The binder covers a surface of the bacterial transcriptional regulator MraZ where helices meet short strands and loops, and where hydrophobic side chains lie among charged ones. None of these binders has been made or tested, so structures and binding outcomes alike are predictions.

Target sequence: MDTAQGEGDLMSFRGNYEYQLDRGRVAIPPRYREDFNAGAVMIPGVERCIEIWTLEGYESHEALLDEVPIELANGRMFRRAVSGYTFDVQKDAQGRLLIPPRLIEYAGLTKDVAVVGARECLEVWDRGAWEAQLDALAATRSEVLGEIGLRKQQSRLQSAHGQVG

Starting binder, a helical protein of 89 residues: MEDEIKELYEIYLEAFEQIEQKIEQITEKYPDNDENALLQFFILIEFLIKFLKYYRRFLKRQGKEIKKEAREQFDKIFKLLIKYYEELQ

Here is the predicted structure of the unmutated complex.
Amino acid sequence: MDTAQGEGDLMSFRGNYEYQLDRGRVAIPPRYREDFNAGAVMIPGVERCIEIWTLEGYESHEALLDEVPIELANGRMFRRAVSGYTFDVQKDAQGRLLIPPRLIEYAGLTKDVAVVGARECLEVWDRGAWEAQLDALAATRSEVLGEIGLRKQQSRLQSAHGQVG
Amino acid sequence: MEDEIKELYEIYLEAFEQIEQKIEQITEKYPDNDENALLQFFILIEFLIKFLKYYRRFLKRQGKEIKKEAREQFDKIFKLLIKYYEELQ
Repeated sequence: MDTAQGEGDLMSFRGNYEYQLDRGRVAIPPRYREDFNAGAVMIPGVERCIEIWTLEGYESHEALLDEVPIELANGRMFRRAVSGYTFDVQKDAQGRLLIPPRLIEYAGLTKDVAVVGARECLEVWDRGAWEAQLDALAATRSEVLGEIGLRKQQSRLQSAHGQVG
Repeated sequence: MEDEIKELYEIYLEAFEQIEQKIEQITEKYPDNDENALLQFFILIEFLIKFLKYYRRFLKRQGKEIKKEAREQFDKIFKLLIKYYEELQ
């Protein structure tokens, strides 16, 4: 990851925090609470979790929607999907965020949750699912990365035939 | 340096192909337009956006724009999403 000189604004969320939901509310780790003073954006994560973004972080993420081909970006159903699963939330006086019921259902959240730093955002996982994910070494993602690594190894062997030394 | 750039580009292209395969699987599994299909579209859109962001960071560190081939693969995946979306109507 490249760090540009004079640009130290990139947020890097880290750590694993075990919390309990309280009437659908999850605590923001104290270290990061001020980062969400202007609000937060919640979306479903690829791996059956909830991603929590700062407004500034999400704005940068959202700007990539402008790279979507115009046929998709202007589609009513594309906009419906994005709007239907992107939630603006505000923290309460105790530094907690109310998780929309649709996201609770998607992530299969029960009482015990893990809040995990994932560099550009926080992730909220059902704690049991998170522990199982760690045990399986993120099986879905590891399988994709493993397949990429295998193809990379095969490609290197083919390229090495043309190199001296 | 150039070998590392080619290697990483090939990794992203292969991940791209995996994304295309998943889009096709979702289209086959969820032919009707429903809440679950819309959620799966959202997930794939987010995955594509994260992949684009990651690839651009790599190219920016090397002082390059996204290669034409990678952009064409993104366009192909987005066209598959449009087709899936229309079939859910």

Each step makes its replacements in the incumbent, the best design so far, and is judged against it.

## Step 1: L39W/F42V

Binder L39 rests on target P44, Y85 and Y106, and binder F42 on target I43, P44, A81, V82 and Y85. Is L39W/F42V predicted to strengthen or weaken binding?

To weaken it, leaving no reliable binding mode. Tryptophan may crowd one site while valine underfills the other.

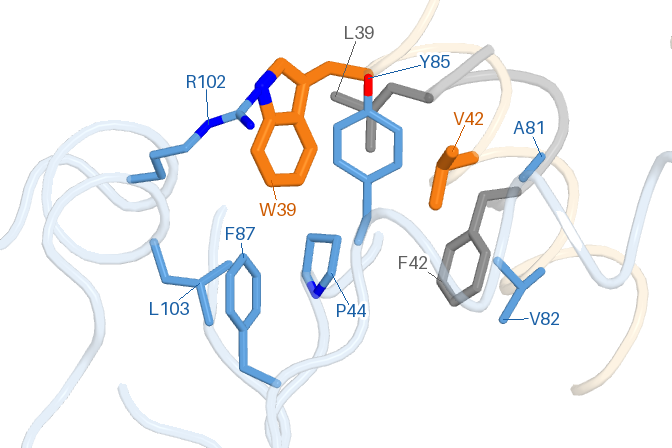
L39W/F42V near target P44, A81, V82 and Y85, with old side chains gray, new ones orange and target residues blue. Each close-up shows one of several predicted models, with close polar atoms joined by dashes; the text follows the consensus of the predictions, so the two can differ.

## Step 2: A15P/I43R

Binder A15 has no regular contact with MraZ, while binder I43 lies against target P44, V46 and Y106. Should A15P/I43R go into affinity maturation?

No; it is predicted to undermine binding, and its placement is uncertain. Proline could disrupt the first helix, and arginine brings charge to a hydrophobic patch. Either might suffice.

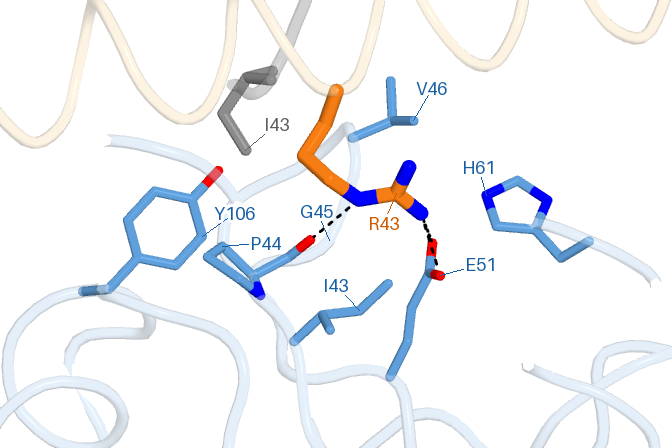
I43R near target P44, V46 and Y106.

## Step 3: I11Y/K53I

Binder I11 makes no steady target contact. Binder K53 hydrogen-bonds to target H61, leans on H61 and L64, and forms a salt bridge with E120. With I11Y/K53I, should we expect improvement?

No, expect a decline, with no dependable model of the complex. Isoleucine can make neither of lysine's polar contacts, a plausible cause.

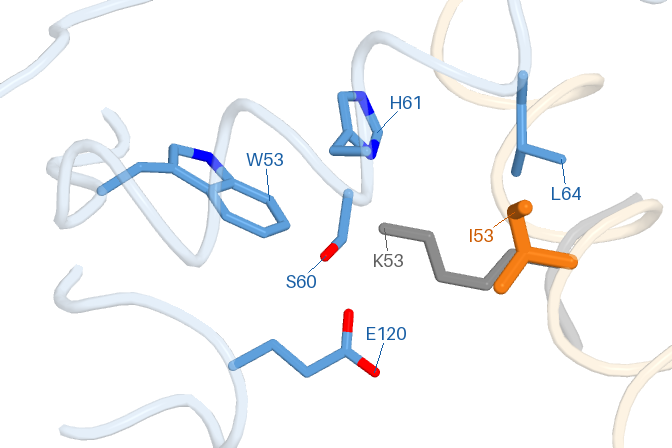
K53I, overlaid on the earlier pose, near target H61, L64 and E120.

## Step 4: E35V/R61H

Binder E35 hydrogen-bonds to target Y85, partly through backbone, and binder R61 only grazes target D2. Which word fits the predicted binding of E35V/R61H, stronger or weaker?

Weaker, and the binder finds no clear position. Losing the polar glutamate seems likelier to matter than changing a marginal loop contact.

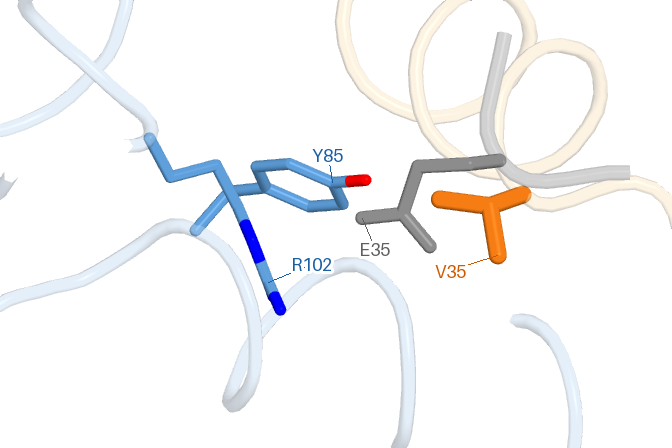
E35V near target Y85 and R102.

## Step 5: E14D/F78E

Binder E14 has no lasting target contact, while binder F78 sits on target V68, P69 and L72. Can E14D/F78E be regarded as beneficial?

No, it is predicted to be detrimental, and the docking is unresolved. A carboxylate may be costly beside those nonpolar residues.

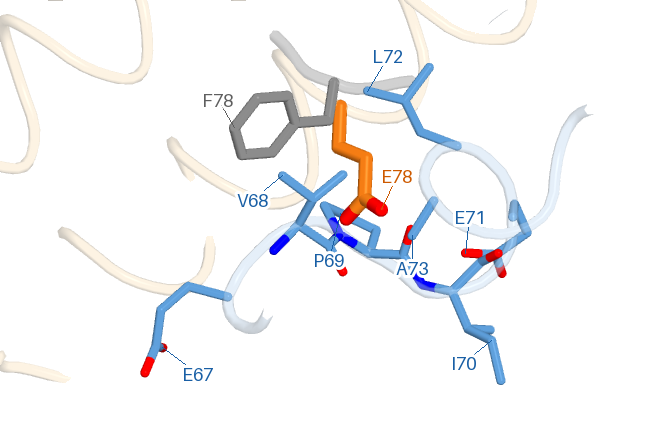
F78E, overlaid on the earlier pose, near target V68, P69 and L72.

## Step 6: I11R/K53I

Binder I11 lies outside the interface, and binder K53 engages target H61, L64 and E120. Is I11R/K53I a weaker or stronger partner for MraZ?

Weaker, the prediction suggests, with no trustworthy pose. The replacement shared with step 3, K53I, comes under suspicion, though both variants might instead disturb the fold at position 11.

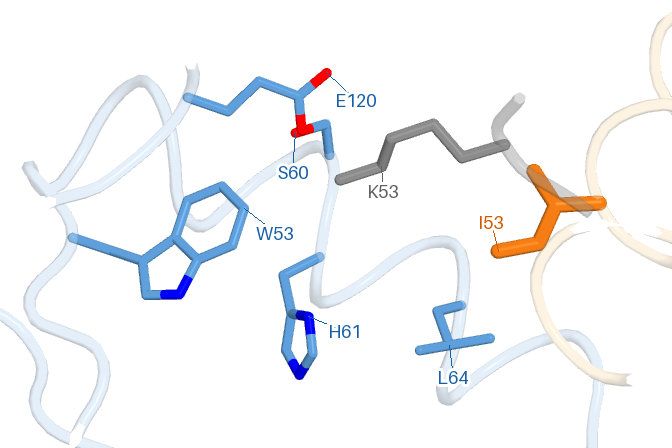
K53I near target H61, L64 and E120.

## Step 7: L39K/I49Y

Binder L39 meets target P44, Y85 and Y106, and binder I49 meets target H61, L64 and L65. Is L39K/I49Y predicted to strengthen or weaken binding?

To weaken it greatly, with no settled placement. Two hydrophobic contacts change at once: lysine probably buries a charge, and tyrosine may be too bulky.

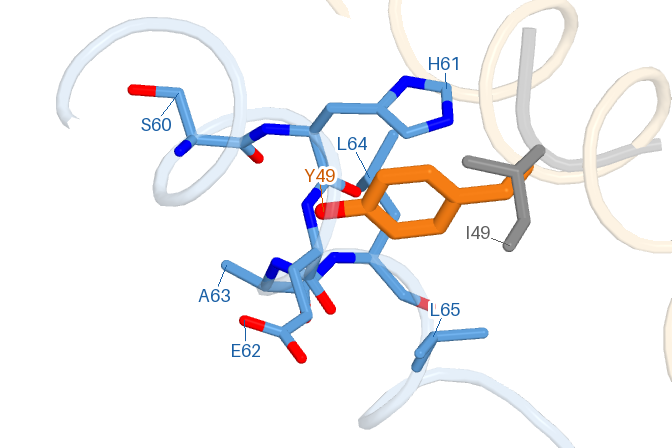
I49Y, overlaid on the earlier pose, near target H61, L64 and L65.

## Step 8: E14D/R61E

Binder E14 is clear of the target, and binder R61 just brushes target D2. Does E14D/R61E belong in affinity maturation?

It is optional; predicted binding is about the same, and the incumbent stays. The pose shifts, and neither new residue holds a target contact. This tolerance points toward E35V and F78E as the liabilities in steps 4 and 5.

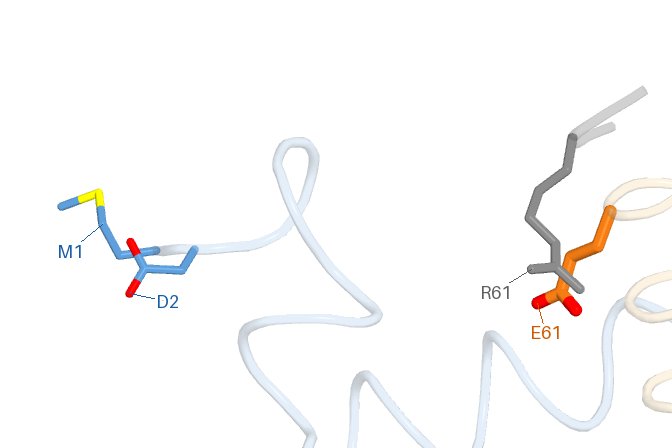
R61E near target M1 and D2.

## Step 9: F42L/K53H

Binder F42 spans target I43, P44, A81, V82 and Y85, while binder K53 reaches target H61, L64 and E120. Should we expect F42L/K53H to improve the binder?

No, a decline is expected, and no convincing complex emerges. Leucine offers less surface than phenylalanine, and the shorter, mostly neutral histidine probably cannot keep the salt bridge.

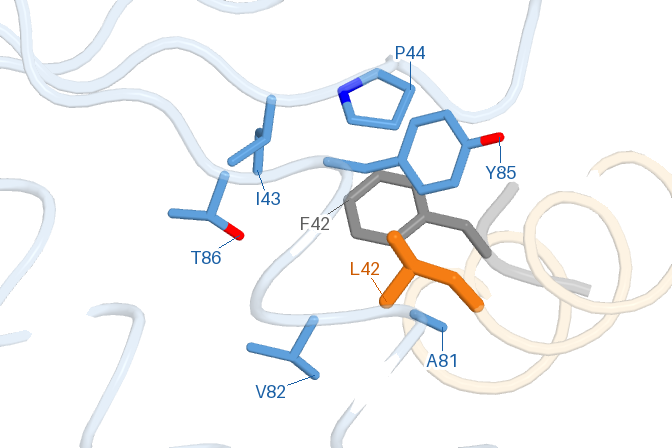
F42L near target I43, P44, A81, V82 and Y85.

## Step 10: I11L/I45L

Binder I11 has no stable target contact, and binder I45 presses on target F78. Is the modelled binding of I11L/I45L stronger or weaker?

Stronger, and this variant becomes the incumbent. L11 stays off the target and L45 still meets target F78, while binder L38 and F41 gain contact with target A81. Binder E35 loses its backbone hydrogen bond to target Y85, binder E46 its packing on target I43, and binder K53 its hydrogen bond to target H61. Leucine suits helices better than isoleucine and may seat the binder more snugly, but neither replacement can be credited alone.

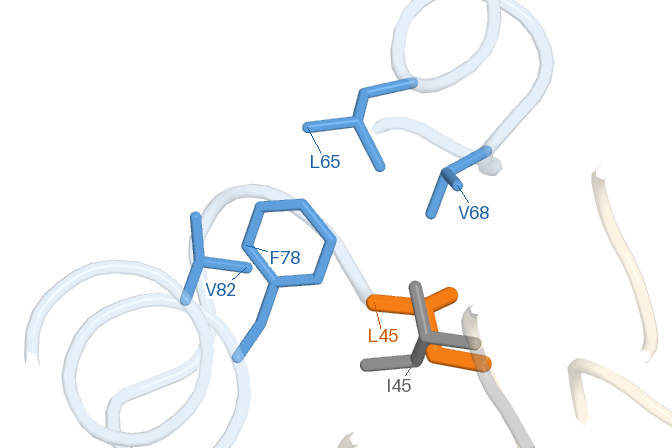
I45L near target L65, V68, F78 and V82.

## Step 11: E35D/F42I

Binder E35 now forms a salt bridge with target R102, and binder F42 still covers target I43, P44, A81, V82 and Y85. Does E35D/F42I benefit engagement?

No, it is predicted to be very detrimental, with no credible pose. Aspartate may fall short of R102, and isoleucine, like valine and leucine, may leave the phenylalanine's site underfilled.

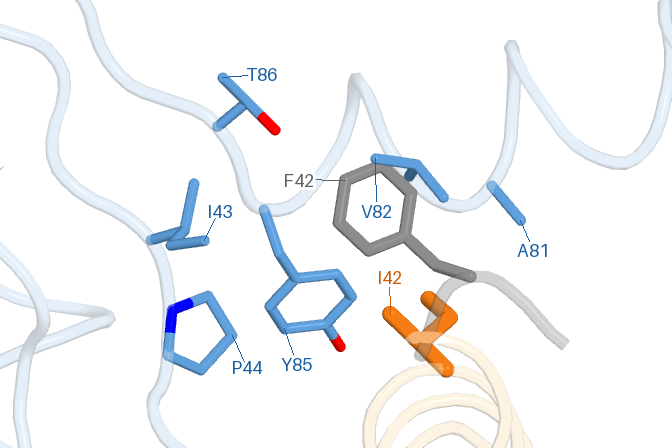
F42I near target I43, P44, A81, V82 and Y85.

## Step 12: F78N/L88I

Binder F78 packs against target V68, P69 and L72, while binder L88 has no consistent target contact. Does F78N/L88I make a weaker or stronger partner?

A much stronger one by prediction, and it takes over as incumbent. Neither new residue holds a target contact, but the pose shifts. Binder I23 now meets target L72, and binder D32 packs and forms a salt bridge with target R76. Binder K50, I82 and Y85 let go of target H61, L72 and M77, respectively.

Removing the ring may allow a better seating. Glutamate at this position accompanied a predicted loss in step 5, so asparagine's neutrality may matter, although L88I and the newer incumbent cloud the comparison.

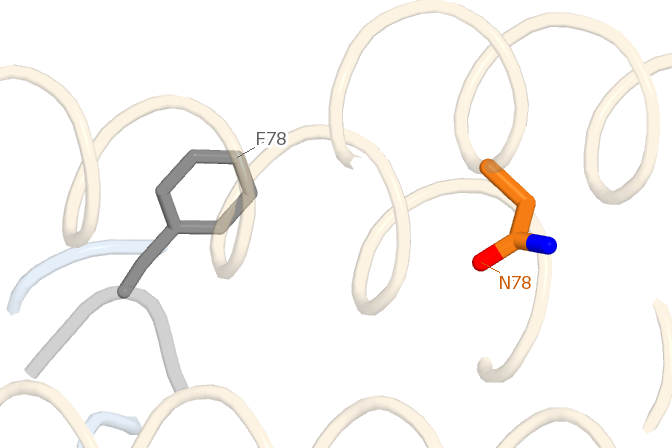
F78N, with the old binder overlaid on the new pose and no target residue close enough to draw.

## Step 13: I43L/F47Y

Binder I43 touches target P44, V46 and Y106, and binder F47 also touches V46. Is I43L/F47Y predicted to strengthen or weaken binding?

To weaken it sharply, leaving the placement in doubt. Both replacements are conservative, so this patch may be sensitive to altered branching or an added hydroxyl.

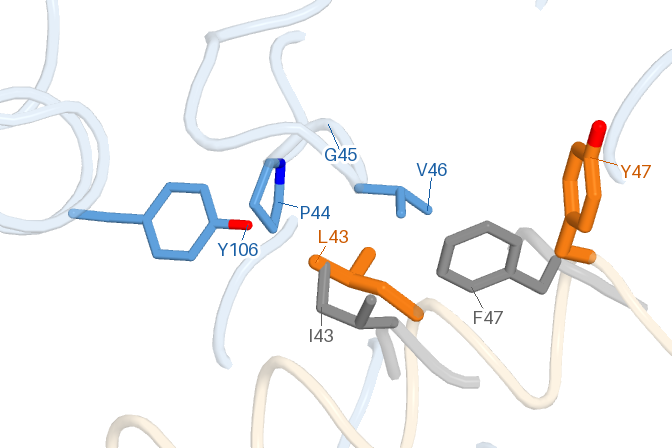
I43L/F47Y near target P44, V46 and Y106.

## Step 14: D34E/L48F

Binder D34, in a loop, has no steady partner on MraZ, and binder L48 rests on target V68. Should D34E/L48F enter affinity maturation?

No; it is predicted to undermine binding badly. E34 gains a salt bridge with target R80 and F48 reaches target V68 and P69, but the pose shifts. Binder I23 loses target L72, and binder D32 loses target R76. The new contacts seem to displace more valuable ones.

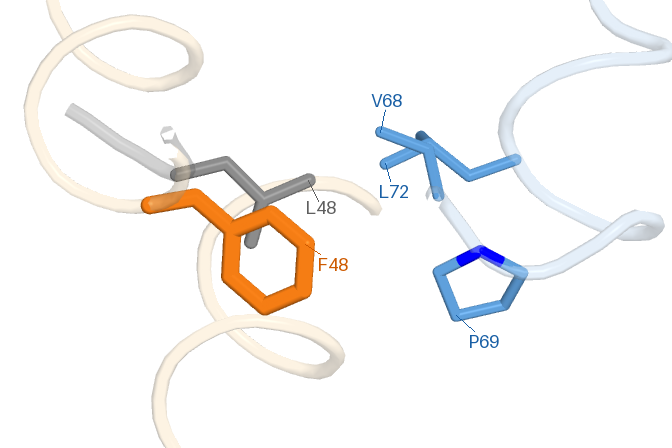
L48F near target V68, P69 and L72.

## Step 15: F47Y/Y85N

Binder F47 lies on target V46, while binder Y85 no longer has a regular target contact. Should we expect improvement from F47Y/Y85N?

No, expect a steep decline, without a reliable pose. F47Y recurs from step 13, hinting that a hydroxyl is unwelcome near V46, though Y85N could also destabilize the binder's third helix.

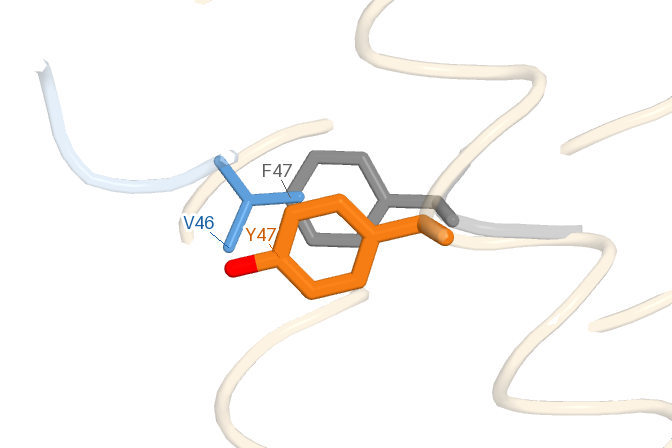
F47Y near target V46.

## Step 16: E35R/K53M

Binder E35 and K53 form salt bridges with target R102 and E120, respectively. Which describes the computed binding of E35R/K53M, stronger or weaker?

Far weaker. In a different pose, R35 hydrogen-bonds to target Y85, and M53 lies on target L64, E67, V68 and P69. Both salt bridges are gone, which suggests that they help hold the binder in register.

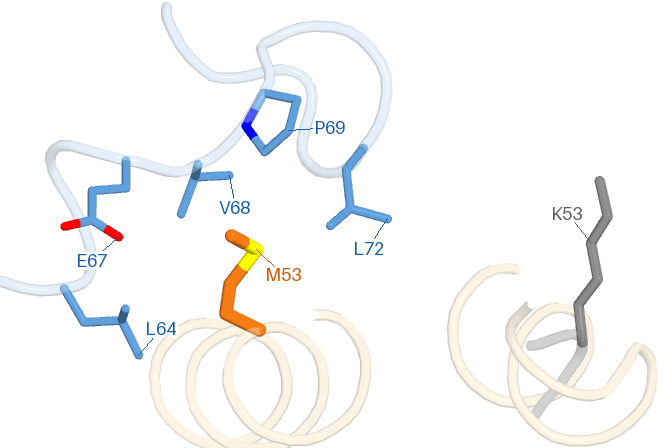
K53M, with the old binder overlaid on the new pose, near target L64, E67, V68 and P69.

## Step 17: L38I/E87L

Binder L38 nestles against target M77, R80 and A81, and binder E87 forms a salt bridge with target R48. Can L38I/E87L be considered beneficial?

No, it is predicted to be strongly detrimental. The binder docks differently, and neither new residue keeps a target contact. Leucine cannot replace the charge pair, and isoleucine's branching may fit poorly at position 38.

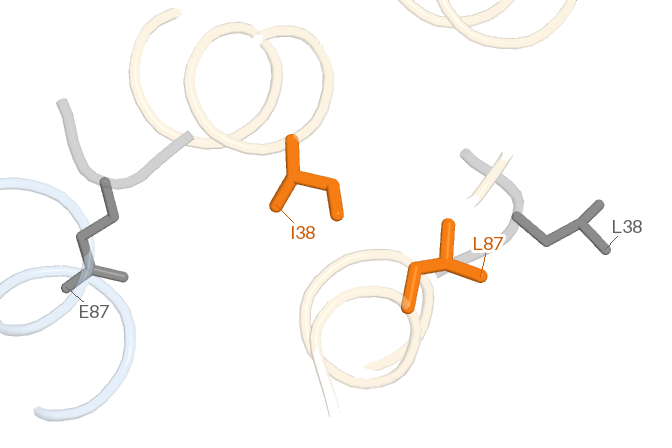
L38I/E87L, with the old binder overlaid on the new pose and no target residue close enough to draw.

## What MraZ asks of a binder

The best design carries I11L/I45L/F78N/L88I from steps 10 and 12. It is predicted to bind far better than the start, with a confidently modelled interface.

Final sequence: MEDEIKELYELYLEAFEQIEQKIEQITEKYPDNDENALLQFFILLEFLIKFLKYYRRFLKRQGKEIKKEAREQFDKINKLLIKYYEEIQ

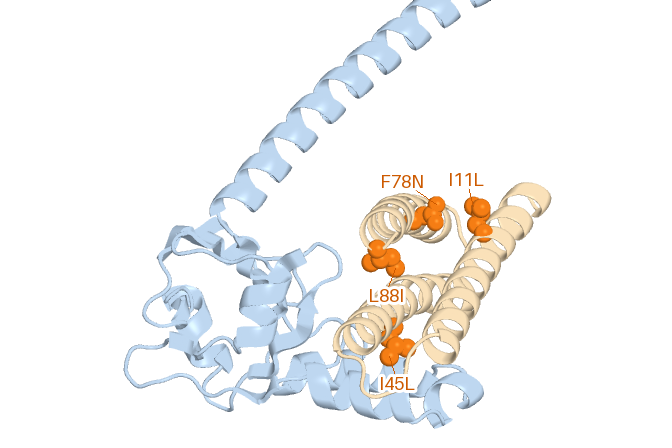
The final complex, with the target pale blue, the binder pale orange and side chains that differ from the start as orange spheres.

The predictions favor a hydrophobic face on the binder's second helix. Binder F42 supplies a broad ring, while L39, I43 and F47 cover the patch around target P44, V46 and Y106. Binder L38, F41 and L45 pack along the target helix bearing M77, F78 and A81, and binder I23, L48 and I49 meet target L72, V68 and L64, respectively.

Around that face, they favor complementary charges: acidic binder D32 for target R76 and R80, E35 for target R102 and E87 for target R48, with basic binder K53 for target E120 and R56 for target E67. At binder position 78, the favored design has a small, neutral residue.

Because replacements come in pairs, individual blame remains an inference. Still, the predictions argue against shrinking binder F42, adding charge or bulk to the hydrophobic face, putting tyrosine at binder position 47, or giving up the salt bridges at 35 and 53.